The target is the ferredoxin subunit of a non-heme iron oxygenase from Actinomycetota.

Target sequence: MAWKAIADLDQLEEGDMMLVQLGEPVCIVRLYEDEVVAVHNTCTHQQQPLNEGYLQDDDTLICPAHNSRFDLRTGEPIGIPAVTPIPVYACKIEDGAIWVDMEQQLNDAAIPHKPYH

Starting minibinder sequence: QPYKLWSEMSPAEREHHLRVSEPLTKEVKANGATTKAEWEVLAKKLTNPDYRELLEQTIEILDQ

All structures and binding effects described here are computed, not measured.

The first candidate carries V28A+I61A. In the starting binder, which serves as the parent sequence, Val28 rests against target Ile80 and Ile61 against target His66. The variant's predicted affinity comes out far behind the parent's. Ala61 still meets His66, but Ala28 only grazes Ile80, and binder Leu62 loses its backbone hydrogen bond to target Gln46. Shortening both side chains probably leaves too little hydrophobic contact.

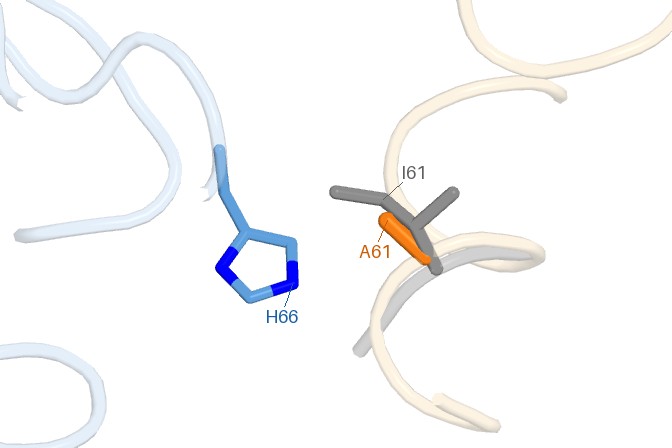
I61A beside target His66, with the old side chain in gray, the new one in orange and target residues in blue. Here and below, any dashes link polar atoms that lie close in one sampled model; the description keeps to bonds found in a majority of the models.

In W6F+H17N, the binder gives up Trp6, which lies against target Tyr54, Gln56 and Ile62, and His17, which skims target Asn67. With these mutations, binding is expected to weaken. Phe6 keeps the tryptophan's backbone hydrogen bond to Asn67 but leaves Tyr54 to binder Ser7, while Asn17 has no lasting target contact. Either mutation could be responsible, although asparagine is generally poor at supporting a helix such as the first one here.

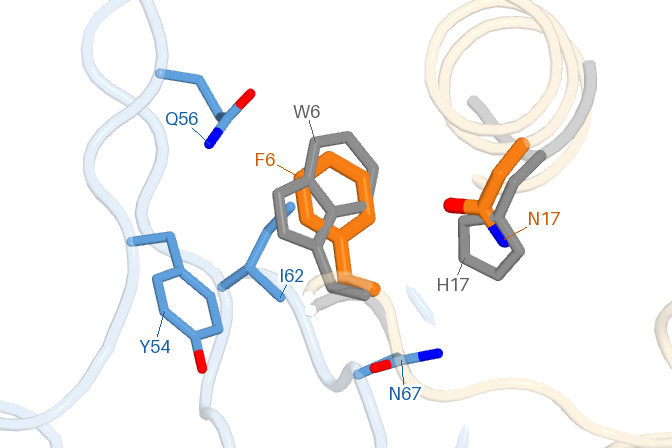
W6F+H17N with target Tyr54, Gln56, Ile62 and Asn67.

E22Q+I61V changes binder Glu22, which forms a salt bridge with target Arg69, and Ile61, the contact with target His66. For this variant, predicted affinity holds steady, and the parent sequence is retained. Gln22 only brushes Arg69 and Ile78 of the target, while Val61 stays against His66. The salt bridge appears dispensable, and valine seems an adequate substitute for isoleucine.

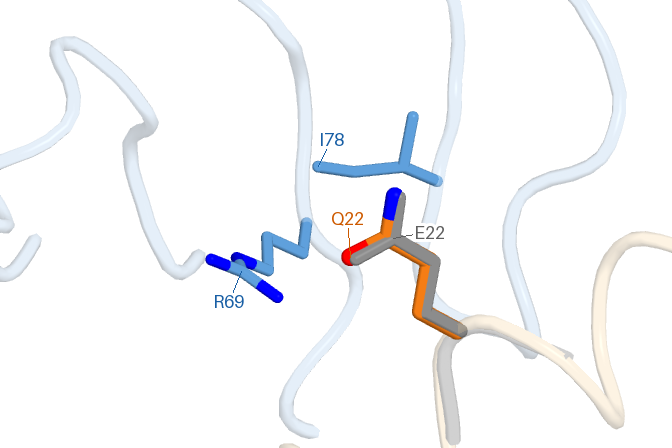
E22Q near target Arg69 and Ile78.

The next candidate, V28E+L55I, alters two binder residues at target Ile80: Val28, in full contact, and Leu55, in marginal contact. Its computed affinity falls far behind that of the parent sequence. No reliable binding pose emerges, so the new contacts are unknown. A charge beside the nonpolar Ile80 is a plausible cause, though the branched Ile55 could also disturb the third helix.

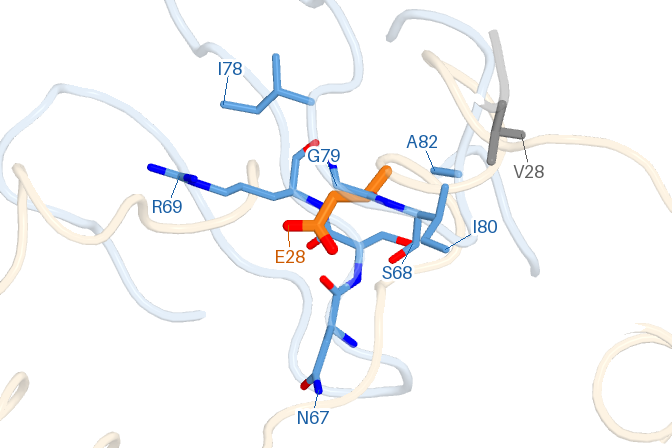
V28E, overlaid on the parent's pose, near target Ile78, Gly79 and Ile80.

L24M+I61T replaces binder Leu24, which sits against target Ile80, and Ile61, against target His66. If this pair is introduced, binding is predicted to weaken. Met24 preserves the Ile80 contact, but Thr61 hardly reaches His66, and the bond from binder Leu62 to target Gln46 disappears. Since the similarly sized valine was tolerated at position 61, threonine's polarity may be the difficulty, although Met24 is not cleared.

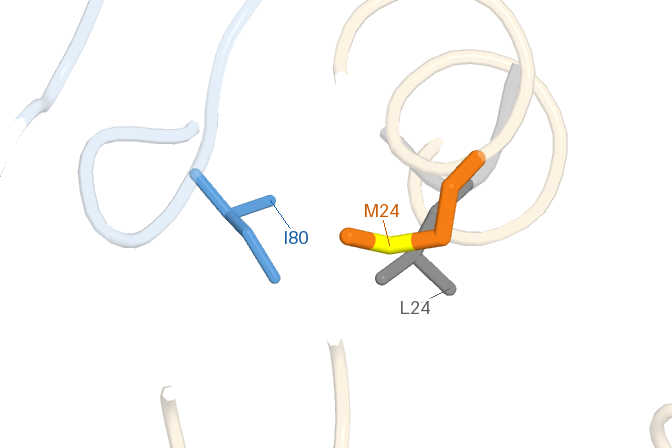
L24M beside target Ile80.

L62I+D63L lies near the binder's C-terminus, where the Leu62 backbone hydrogen-bonds to target Gln46 and Asp63 has no consistent partner. Modelled affinity stays about the same, and the parent sequence stands. Ile62 now lies against target His45 and Pro81, and Leu63 against Gln46. These side-chain contacts may simply offset the lost hydrogen bond.

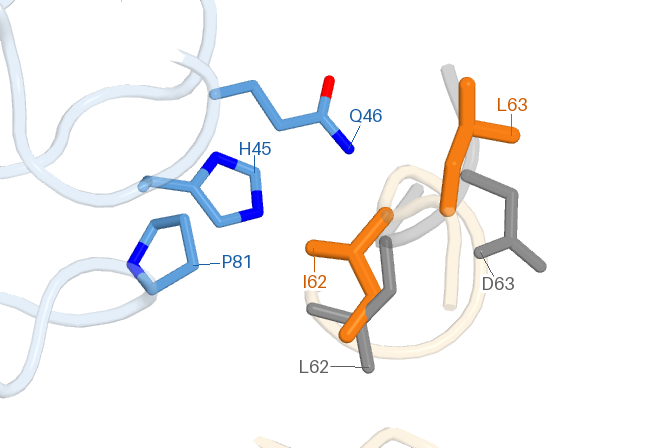
L62I+D63L with target His45, Gln46 and Pro81.

In Y3V+T58E, binder Tyr3 initially hydrogen-bonds to the target's His66 backbone and to Asn67, which it also lies against, while Thr58 contacts target Ile80 and Pro81. Set against the parent sequence, the variant comes out behind in predicted affinity. Val3 scarcely reaches Asn67, and Glu58 retains only Ile80. Both the missing ring and the charge in a nonpolar patch could contribute.

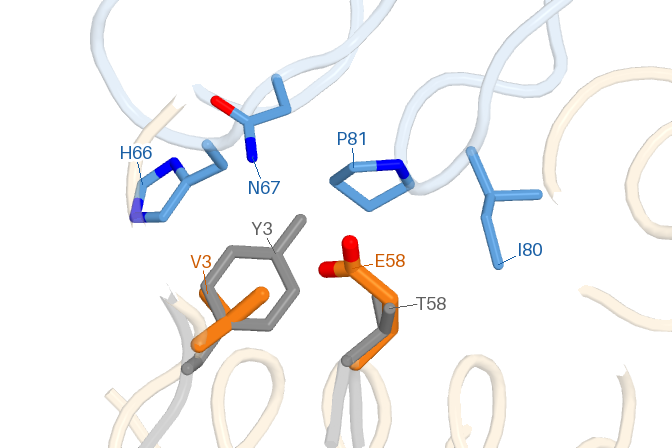
Y3V+T58E with target His66, Asn67, Ile80 and Pro81.

Y3F+W6F changes both aromatic residues of the binder's N-terminal loop: Tyr3, bonded to target His66 and Asn67, and Trp6, on target Tyr54, Gln56 and Ile62. With this pair, binding is expected to improve, and the candidate becomes the parent sequence. Phe3 lies against His66 and Asn67 without the hydrogen bonds, and Phe6 keeps Gln56 and Ile62. Binder Ser7 picks up Tyr54, and Glu22 gains target Ile78. Ring contact thus seems to matter more than the hydroxyl at position 3. Because W6F also appeared in a candidate predicted to be weaker, its own contribution is uncertain.

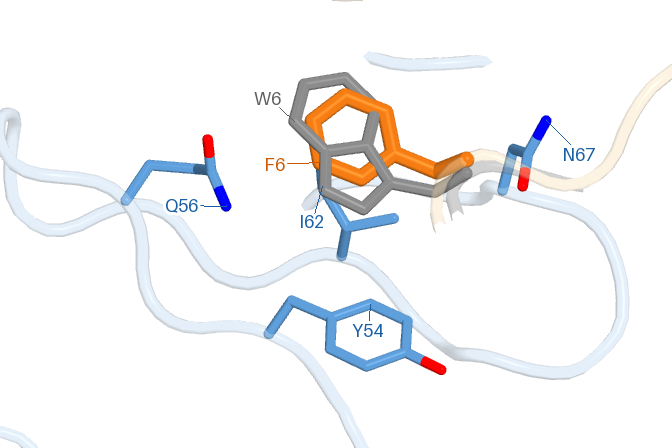
W6F with target Tyr54, Gln56, Ile62 and Asn67.

F6Y+T25N acts on binder Phe6, against target Gln56 and Ile62, and on Thr25, which nestles along target Ile78, Gly79 and Ile80 and hydrogen-bonds to the Ile80 backbone. For this variant, predicted affinity declines. Tyr6 reaches Tyr54 and forms a hydrogen bond to Gln56, whereas Asn25 loses both interactions with Ile80. This points to T25N as the likelier cause, since threonine offers a methyl group and a hydroxyl in one compact side chain.

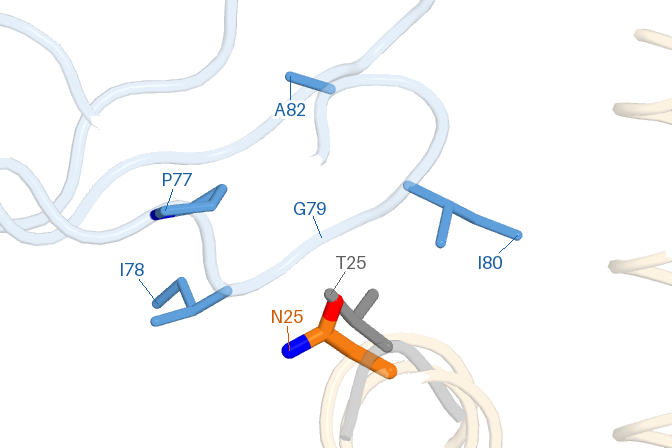
T25N beside target Ile78, Gly79 and Ile80.

In F6V+L55P, the binder exchanges Phe6, its contact with target Gln56 and Ile62, and Leu55, at the fringe of target Ile80. Computed affinity comes out far behind the parent's, with no dependable pose for the complex. Proline probably disrupts the third helix, and valine may be too short to cover the surface beneath the ring.

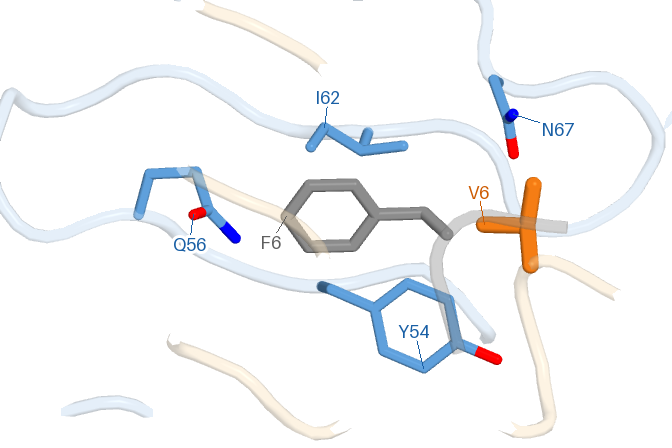
F6V, overlaid on the parent's pose, with target Tyr54, Gln56, Ile62 and Asn67.

M9I+L24T involves binder Met9, which lightly touches target Asn67, and Leu24, which presses on target Ile80. If these mutations are introduced, binding is predicted to weaken sharply. The binder cannot be placed with confidence. A short polar threonine is probably a poor partner for Ile80, but M9I may share the blame.

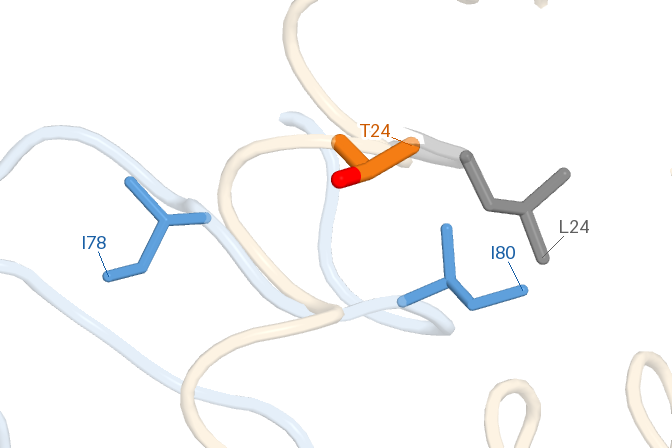
L24T, overlaid on the parent's pose, near target Ile78 and Ile80.

K4T+S21Y replaces binder Lys4, whose backbone bonds to target Asn67, and Ser21, which just reaches target Ile78 and Gly79. Modelled affinity declines steeply, and the binder shifts position. Tyr21 meets target Arg69, Gly79 and Ile80, and the Thr4 backbone bonds to target Gln56 instead. The binder's first three residues move onto target Tyr54, while Phe3 and Phe6 lose their contacts with target His66, Gln56 and Ile62. The bulky tyrosine may pry the binder out of place.

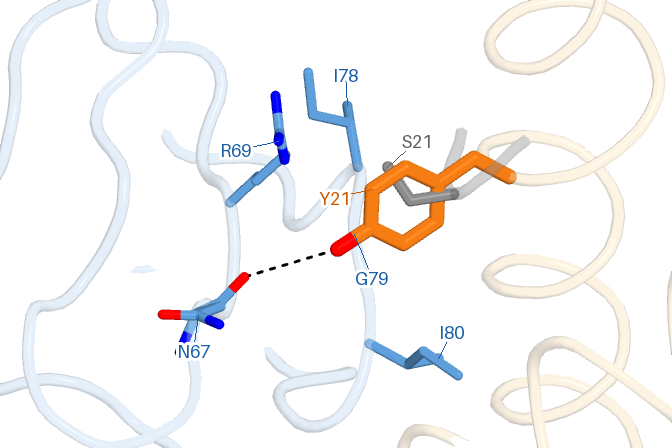
S21Y with target Asn67, Arg69, Ile78, Gly79 and Ile80.

L24Y+I61K returns to binder Leu24, on target Ile80, and Ile61, on target His66. The variant's predicted affinity lands far behind that of the parent sequence, and no trustworthy pose is found. A large ring at position 24 and a charge at position 61 may each be unsuitable where aliphatic side chains sat.

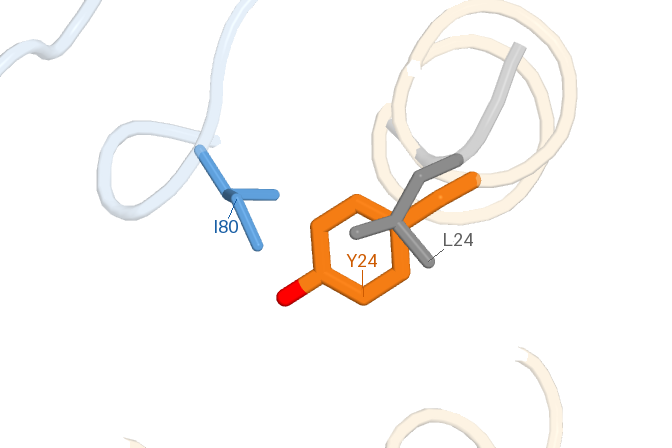
L24Y, overlaid on the parent's pose, beside target Ile80.

In M9I+K29Q, binder Met9 starts with only a glancing contact to target Asn67. Binder Lys29 forms a salt bridge with target Glu76, bonds to the Pro77 backbone and lies against Pro77 and Val83. With this pair, binding is expected to weaken greatly. Ile9 has no persistent target contact, and Gln29 makes only a hydrogen bond to the Val83 backbone. Losing the charge pair is a likely cost, but both candidates containing M9I fare very poorly, so Met9 may also matter in a way its target contacts do not explain.

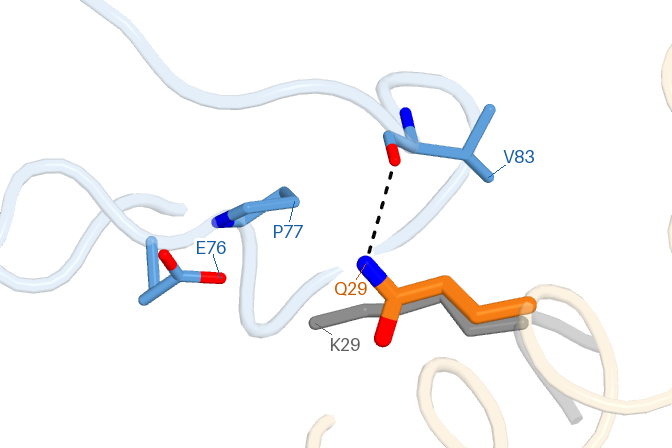
K29Q with target Glu76, Pro77 and Val83.

L5K+E22R changes binder Leu5, which skirts target Pro64, Ala65 and Asn67, and Glu22, now against target Ile78. For this variant, predicted affinity improves, and it becomes the parent sequence. Lys5 remains peripheral, while Arg22 forms a salt bridge with target Asp58 despite the like charge of target Arg69 nearby. Binder Leu62 adds a backbone hydrogen bond to target His45. The new bridge may explain the gain, or the extra positive charge may suit this acidic target generally; the two mutations are not tested separately.

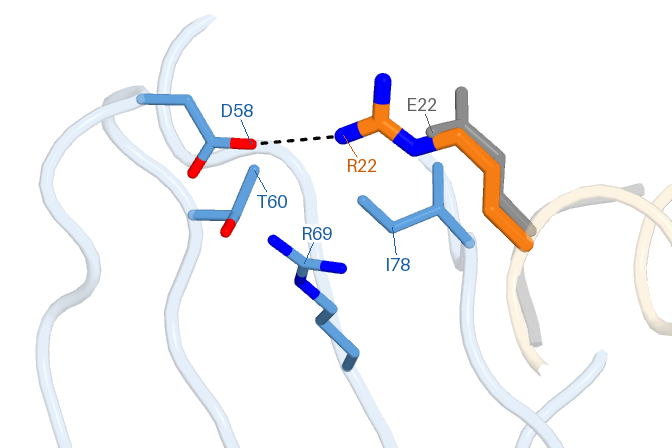
E22R with target Asp58, Thr60, Arg69 and Ile78.

V28L+L62V alters binder Val28, on target Ile80, and Leu62, whose backbone bonds to target His45 and Gln46. Its computed affinity comes out even with that of the parent sequence, which is kept. Leu28 maintains the Ile80 contact and Val62 bonds only to His45, with gains and losses elsewhere apparently balancing. Position 28 seems to accept a somewhat larger aliphatic residue.

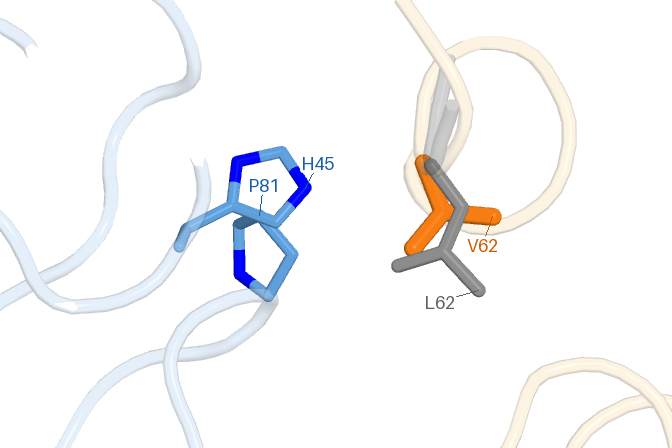
L62V near target His45 and Pro81.

The best design overall is Y3F+L5K+W6F+E22R, which is predicted, in a well-defined pose, to bind better than the starting binder.

Final sequence: QPFKKFSEMSPAEREHHLRVSRPLTKEVKANGATTKAEWEVLAKKLTNPDYRELLEQTIEILDQ

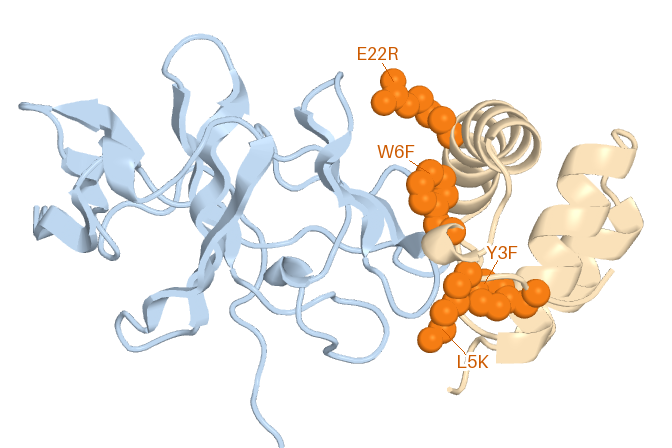
The final complex, with the target in pale blue, the binder in pale orange and the mutated side chains as orange spheres.

The predictions favor a binder that surrounds target Ile80 and Pro81 with largely nonpolar side chains, here Leu24, Val28, Trp39 and Thr58, while Thr25 bonds to the Ile80 backbone. At target His66 and Asn67, they favor phenylalanine at binder position 3, isoleucine or valine at 61, and backbone hydrogen bonds from positions 4 and 6, with the Phe6 ring covering target Ile62. At the edges, binder Lys29 and Arg22 pair with target Glu76 and Asp58, and the backbone at position 62 engages target His45 and Gln46.

Because every mutation was tested in a pair, the cautions are inferences. The predictions argue against charges at binder positions 28, 58 and 61, against shrinking the side chains at 3 and 28 to valine and alanine respectively, and against replacing Met9, Leu24, Thr25 or Lys29. They also disfavor a bulky residue at position 21 and proline within the third helix.